Shaping a nanobody against Neorickettsia thioredoxin

The chemical problem at this site on Neorickettsia thioredoxin is that a helix and a neighbouring strand mix hydrophobic side chains with long, charged ones. A binder has to cover the greasy parts while leaving the charges and exposed backbone with hydrogen-bond partners. Here the binder is a nanobody, and each step is compared with the best design so far, called the reference. All structures and changes in binding come from computer prediction, with nothing measured in the lab.

Target sequence: MDLITELKPTDRIALEDDQLSIVEFYLPTCKACNNFASTYEELAQENQEVKFYKMNVTSSKGESPSQTWKVRAVPTVAVFAGSVSPDNELARILGNKPKETIQRLLEEYKPS

Starting nanobody: EVQLVESGGGLVQAGGSLRLSCVASGIDLILSSNAWYRQPPGNERDWVATIYKTRTKYADSVKGRFTVSRDNAKNTLYLQMNSLEPEDTATYYCWDYEEEIWGQGTLVTVSS

Predicted structure:
């Protein structure tokens, strides 16, 4: 079962206001992103009440996903409650961080 | 060397106010998510508030009484604590998600 959903950079997701979601911004050729993949999968398995997404930020003709989503480094994870859109980001963590660090951020934003 | 140094703790009467500071060196706070946590005597460390860019979130127990802010020119995180209650007695710590570090803590004691 696929717990992590790939988003296109142009996708905007409307969810219930109290639905927490997290997006990993990545590049396919990024070694740190590849090394982070198992951590992100474990987090998804352990937090099934949270919606997990990932987004390839590779630039293409006429599109700059990294500018749209303000991604300065990969991997980057960002949390959202309700709508998943560039102007609704609540917080983020840059770099390949330990599972505990990401889990700490999720706990801060989970509904009580 | 990367450091976070809290200050501003002390003894205060219930209903009073204090402003805590967390000065960062070796890192730039504006690039990170930063949080305040507190550890009441004999208890676990509890989340208080998080700031990322202009977005803030508060634990229910402090909402409306505490305000987190950041002065980017001074590279300093603040916690303004108003309407203090004895239950707010704790050692207060700042946390940086980018470097994954804590400060040394500053003790706040609220007396009846």
């Amino acid at each position: 079962m696929d717990l992590i959903t790939e988003l296109k950079p142009t996708d905007r997701i409307a969810l219930e206001d109290d639905q927490l979601s997290i997006v990993e911004f990545y590049l396919p050729t990024c070694k740190a992103c590849n090394n982070f993949a198992s951590t992100y999968e474990e987090l998804a398995q352990e937090n099934q009440e949270v919606k997990f997404y990932k987004m390839n930020v590779t630039s293409s003709k006429g599109e700059s996903p990294s500018q749209t989503w303000k991604v300065r480094a990969v991997p980057t994870v960002a949390v959202f409650a309700g709508s998943v859109s560039p102007d609704n980001e609540l917080a983020r963590i840059l770099g390949n961080k330990p599972k505990e660090t990401i889990q700490r951020l999720l706990e801060e934003y989970k509904p009580s | 060397e990367v450091q976070l140094v809290e200050s501003g703790g002390g003894l205060v009467q219930a209903g009073g106010s204090l402003r805590l500071s967390c000065v960062a060196s070796g890192i730039d706070l504006i690039l990170s998510s930063n949080a305040w946590y507190r550890q009441p005597p004999g208890n676990e460390r509890d989340w208080v508030a998080t700031i990322y860019k202009t977005r803030t979130k508060y634990a229910d127990s402090v909402k409306g009484r505490f305000t987190v802010s950041r002065d980017n020119a001074k590279n300093t995180l603040y916690l303004q604590m108003n309407s203090l209650e004895p239950e707010d007695t704790a050692t207060y710590y700042c946390w940086d998600y980018e470097e994954e570090i804590w400060g040394q803590g500053t003790l706040v004691t609220v007396s009846s």

Numbering runs sequentially along each chain and follows no antibody scheme. All changes are in the nanobody.

1. Leu31Tyr and Arg55Lys. In CDR1, Leu31 only grazes the target's Arg72, while Arg55 in CDR2 hydrogen-bonds to the backbone of target Asp87 and rests on Asn88. The modelled interaction gets stronger, and this becomes the reference. Tyr31 packs on Arg72, Lys55 shifts to target Leu90 and the Glu89 backbone, and the binder's Thr50 picks up target Tyr109. Either the broader ring or the repositioned positive side chain could be responsible.

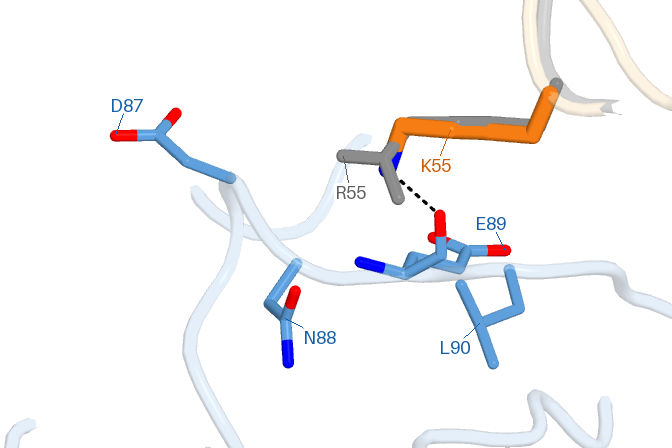
Arg55Lys beside target Asp87, Asn88, Glu89 and Leu90, with the old side chain gray, the new one orange and target residues blue. These views use one predicted model apiece and draw its polar contacts as dashes; only those that persist from model to model count as bonds in the text.

2. Ser33Thr and Tyr97Phe. Ser33 in CDR1 bonds to the target's Arg92 backbone. Tyr97 in CDR3 lies against target Ile93, Thr101, Arg104, Leu105 and Glu108, hydrogen-bonding to Glu108 and the Leu105 backbone. The result is a large predicted loss. Thr33 keeps its bond and Phe97 keeps the packing, but the tyrosine's hydrogen bonds vanish, as does the one from Lys55. The missing hydroxyl is the likely cause, since it leaves polar groups beside the ring without their partner.

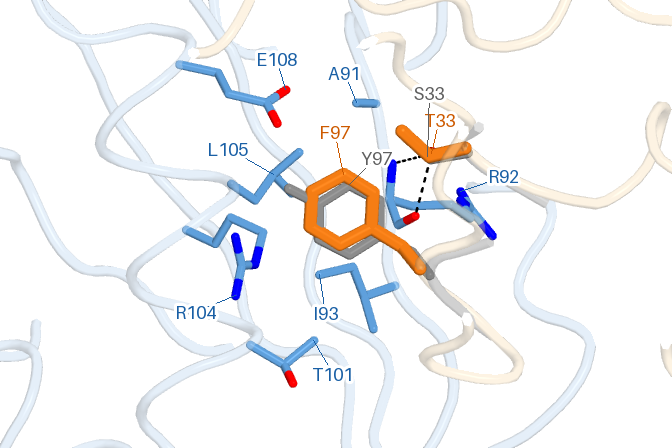
Tyr97Phe and Ser33Thr among target Arg92, Ile93, Leu105 and Glu108.

3. Lys55Asn. The lysine touches target Leu90 and bonds to the Glu89 backbone. Computed binding goes down. Asparagine makes the same contacts, so they don't explain the drop. A positive charge may simply suit a loop carrying the target's Asp87 and Glu89.

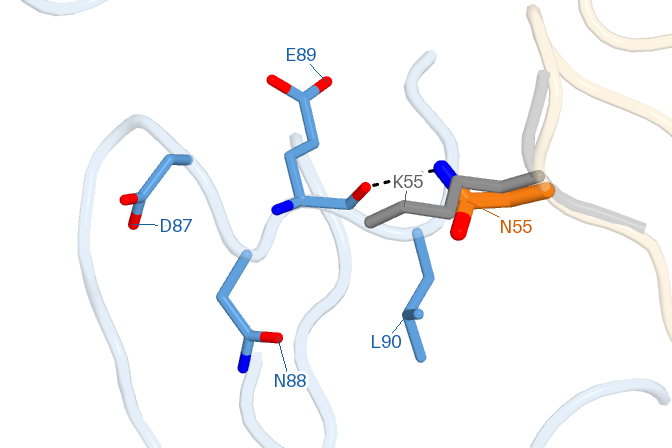
Lys55Asn next to target Asp87, Glu89 and Leu90.

4. Tyr31Leu, Ser33Gly, Tyr52Arg and Tyr97Phe. Tyr31 rests on target Arg72, Ser33 bonds to the Arg92 backbone, and Tyr97 sits against the helix. Tyr52 in CDR2 covers target Glu89 through Arg92 and bonds to Arg92. The set is predicted to impair binding severely, and no reliable complex emerges. Besides removing the Tyr97 hydroxyl again, it puts an arginine near the target's Arg92, though the blame can't be divided.

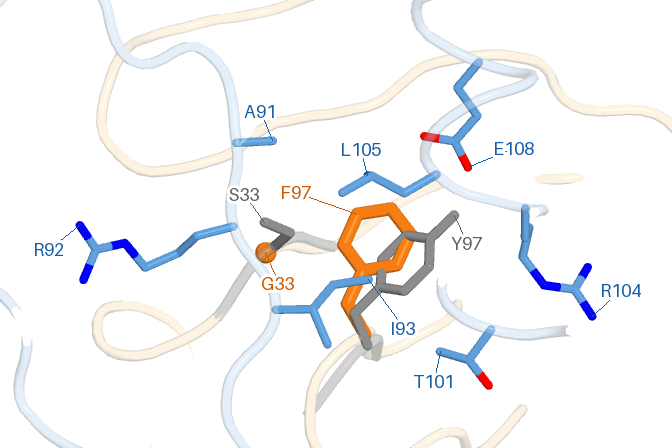
Tyr97Phe and Ser33Gly laid onto the earlier pose, near target Arg92, Leu105 and Glu108.

5. Ser33Thr alone. The serine's contact is its hydrogen bond to the target's Arg92 backbone. This gives a predicted gain and is carried forward. Threonine keeps the bond, and its methyl group may fill a little space or steady the hydroxyl. The result also points to Tyr97Phe as the damaging change in step 2.

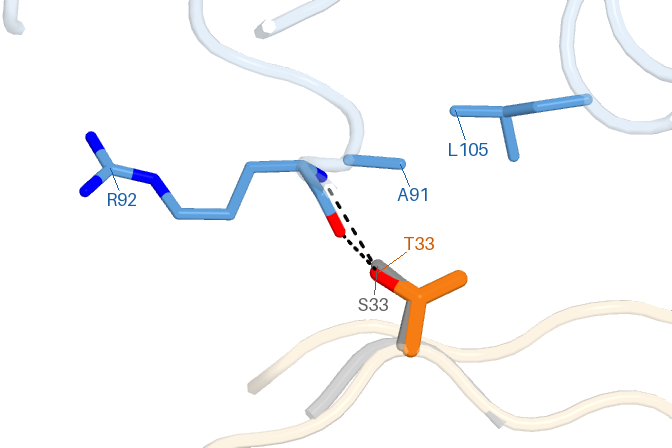
Ser33Thr with target Ala91, Arg92 and Leu105.

6. Thr33Tyr and Lys55Ile. Both original residues bond to target backbone, at Arg92 and Glu89 respectively, and Lys55 also touches Leu90. Computed binding falls sharply, leaving no dependable pose to inspect. Tyrosine is probably too bulky for a spot that suits threonine, and isoleucine offers neither a charge nor a side-chain hydrogen bond.

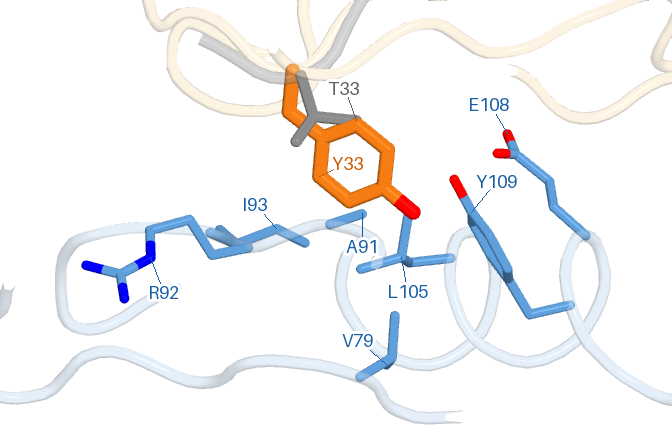
Thr33Tyr superimposed on the earlier pose, among target Ala91, Arg92, Ile93, Leu105 and Tyr109.

7. Tyr52Asn, Lys57Gly, Tyr97Arg and Glu100Thr. The tyrosines cover the target's strand and helix. Lys57 in CDR2 packs on target Tyr109 and bonds to the backbone there and at Glu108, while Glu100 in CDR3 touches target Pro98 and bonds to Thr101. The combination is predicted to be highly deleterious, and the binder's placement becomes uncertain. Stripping out both rings and the lysine side chain plausibly removes too much contact surface at once.

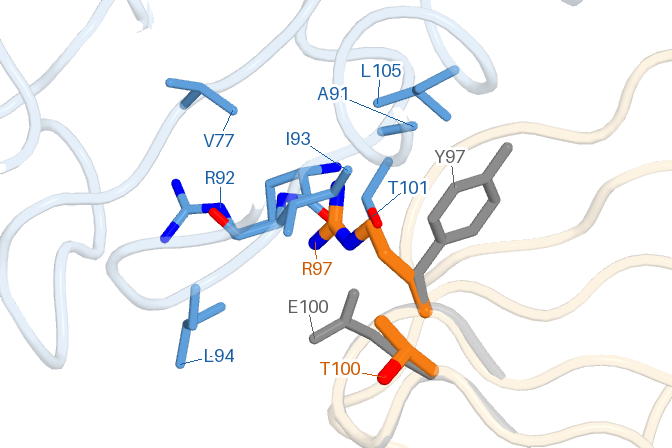
Tyr97Arg and Glu100Thr laid onto the earlier pose, near target Ile93, Thr101 and Leu105.

8. Lys53Leu. This CDR2 lysine just brushes the target's Lys70. The change is predicted to be neutral, so the reference stays. Leucine finds no lasting contact, which suggests that the nearby like charges cost little.

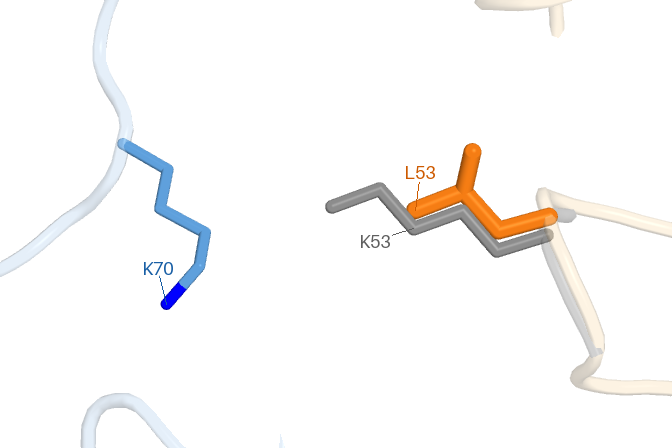
Lys53Leu and target Lys70.

9. Tyr52Phe and Tyr97Gln. Tyr52 packs along target Leu90 to Arg92 and bonds to Arg92, while Tyr97 both packs and bonds at the helix. The modelled interaction gets much weaker, with no trustworthy arrangement of the chains. Glutamine can hydrogen-bond but lacks a broad ring, which may be the problem. The hydroxyl lost at position 52 isn't tested separately here.

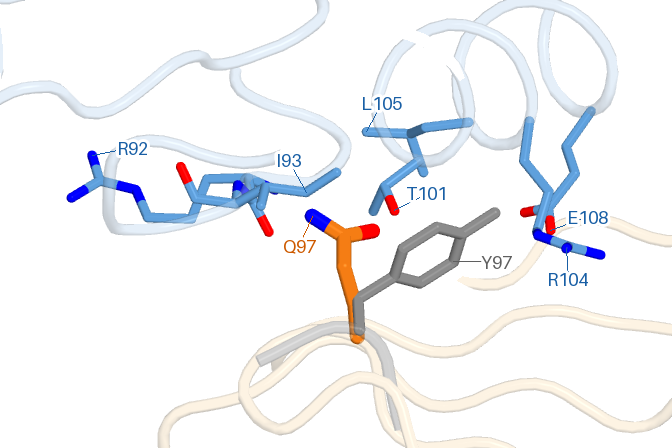
Tyr97Gln placed on the earlier pose, facing target Ile93, Arg104, Leu105 and Glu108.

10. Thr50Ser, Trp95Pro, Tyr97Glu and Glu98Ile. Thr50 in CDR2 bonds to target Glu108 and touches Tyr109. In CDR3, Trp95 packs on target Arg104, Tyr97 bonds to Glu108, and Glu98 touches Leu94 while its backbone bonds to Lys97. A large predicted loss follows, without a credible pose. Glu97 would face the target's Glu108, like charge against like, and proline may distort the base of CDR3.

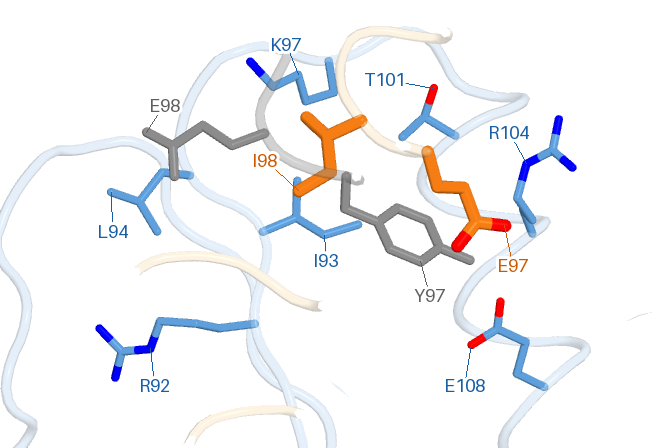
Tyr97Glu and Glu98Ile laid onto the earlier pose, near target Leu94, Lys97, Arg104 and Glu108.

11. Tyr31Trp, Tyr52His, Glu98Asp and Glu100Asp. The original residues contact the target at Arg72, Leu90 to Arg92, Leu94 and Lys97, and Pro98 and Thr101, respectively. Computed binding goes down steeply. Trp31 stays on Arg72, His52 trades the Arg92 bond for one to Glu89, and Asp98 adds a bond to the Leu94 backbone. The shorter Asp100, however, hardly reaches Thr101, and the binder's Thr50, Lys55 and Trp95 all lose contacts. The new bonds apparently can't offset this wider loosening.

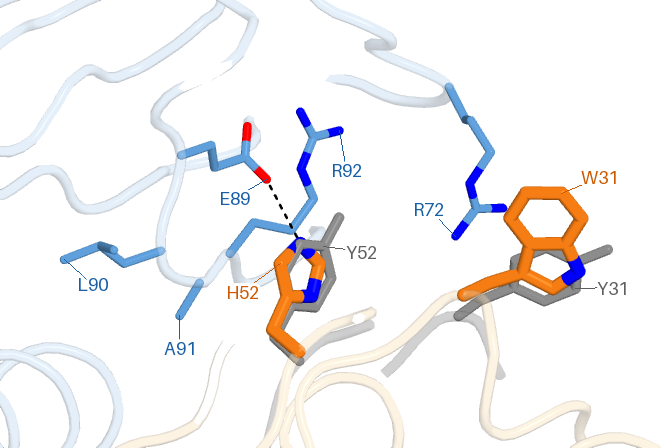
Tyr52His and Tyr31Trp with target Arg72, Glu89, Leu90 and Arg92.

12. Tyr52Asp and Glu100Pro. Tyr52 covers the target strand around Ala91, and Glu100 sits on target Pro98 and Thr101. The pair is predicted to impair binding greatly, and the model settles on no convincing complex. Aspartate likely gives up the ring's packing while bringing negative charge near target Glu89, and proline can't replace the bond to Thr101.

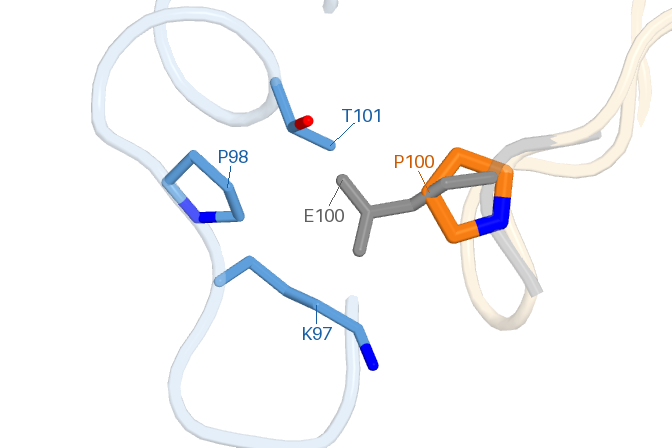
Glu100Pro superimposed on the earlier pose, beside target Lys97, Pro98 and Thr101.

13. Glu98Met. The glutamate packs on target Leu94, and its backbone bonds to Lys97. Computed binding is essentially unchanged, and methionine isn't kept. It loses the packing but preserves the backbone bond, so the negative charge here seems dispensable.

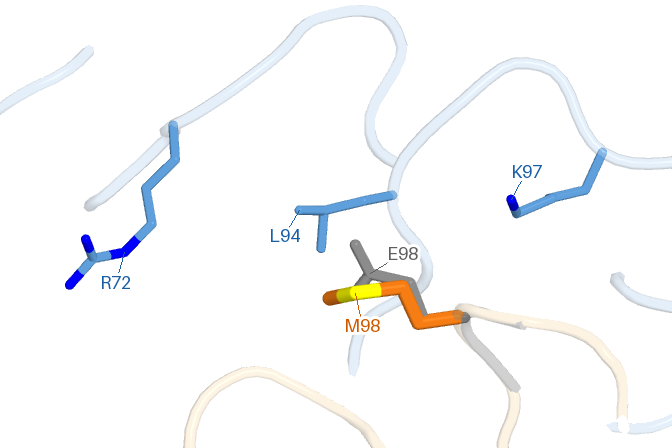
Glu98Met near target Arg72, Leu94 and Lys97.

14. Asp28Ser, Ile30Glu, Lys53Leu and Glu98Gln. The CDR1 residues Asp28 and Ile30 have no persistent target contact, Lys53 skims target Lys70, and Glu98 meets Leu94 and Lys97. The set is predicted to be beneficial and becomes the reference. Gln98 keeps the glutamate's contacts and adds a bond to the Leu94 backbone. The other new residues stay clear of the target, and Tyr31 comes off Arg72. Glutamine's amide, which can donate a hydrogen bond, is a plausible source of the gain, but it is never tested alone.

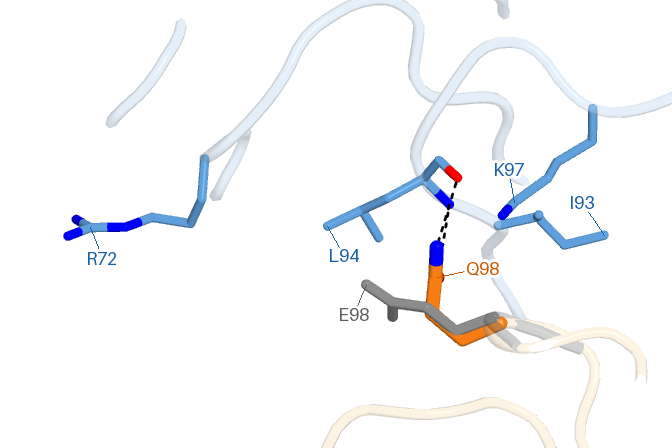
Glu98Gln with target Ile93, Leu94 and Lys97.

15. Tyr52Trp. The tyrosine spans target Glu89 through Arg92 and bonds to Arg92. The modelled interaction holds about level, and the reference keeps tyrosine. Tryptophan covers the same stretch without the bond, suggesting that aromatic coverage matters more here than the hydroxyl.

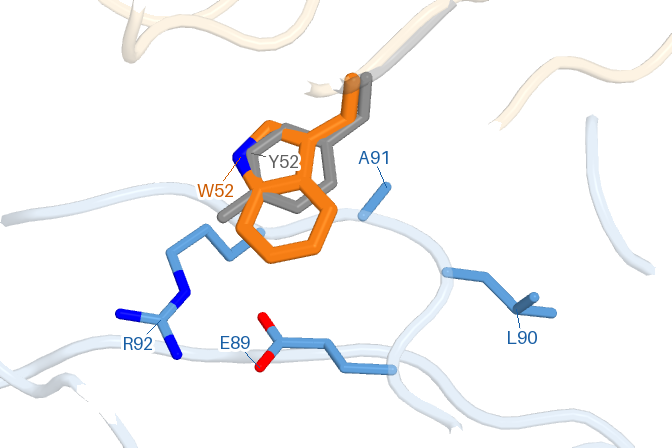
Tyr52Trp against target Glu89, Leu90, Ala91 and Arg92.

16. Ala35His, Lys55Arg, Lys57Tyr and Tyr97Leu. Ala35 in CDR1 lightly touches target Glu108, and the lysines bond to the backbone at Glu89 and Glu108. Tyr97 packs on the helix, bonding to Glu108 and the backbone of Arg104 and Leu105. The predicted loss is large, and no firm pose remains. Leucine can't supply those bonds and histidine may crowd Glu108, though neither effect is isolated.

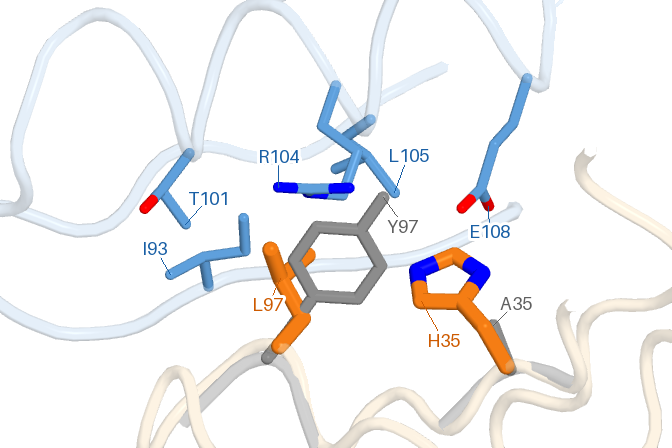
Tyr97Leu and Ala35His laid onto the earlier pose, near target Arg104, Leu105 and Glu108.

The best design overall comes from step 14 and carries Asp28Ser, Ile30Glu, Leu31Tyr, Ser33Thr, Lys53Leu, Arg55Lys and Glu98Gln. It has a confidently modelled interface and is predicted to bind far better than the starting nanobody.

Final sequence: EVQLVESGGGLVQAGGSLRLSCVASGISLEYSTNAWYRQPPGNERDWVATIYLTKTKYADSVKGRFTVSRDNAKNTLYLQMNSLEPEDTATYYCWDYQEEIWGQGTLVTVSS

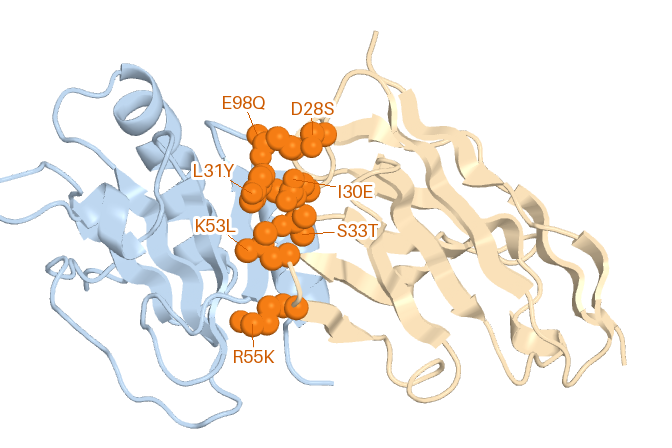
The whole final complex, with the target pale blue, the binder pale orange and side chains that differ from the start as orange spheres.

For this target, the predictions favor tyrosine at binder position 97, with its ring on Ile93 and the helix and its hydroxyl bonded to Glu108 and nearby backbone. Every variant replacing it fares far worse, although all carry other changes too. Around it, the binder's Tyr37, Trp47, Thr50, Lys57, Trp95 and Trp102 enclose target Arg104, Glu108 and Tyr109, and the best design retains them all.

Along the target strand, the predictions favor a small hydroxyl side chain at binder position 33, threonine over serine, and a large aromatic at 52. They prefer lysine to asparagine at 55. Glutamine at 98 and the longer acid, glutamate, at 100 are more tentative choices, while position 53 appears tolerant. The things to avoid, on the same computed evidence, are losing either the ring or the hydroxyl at 97 and, less certainly, adding bulk at 33, shrinking 52 or putting proline into CDR3.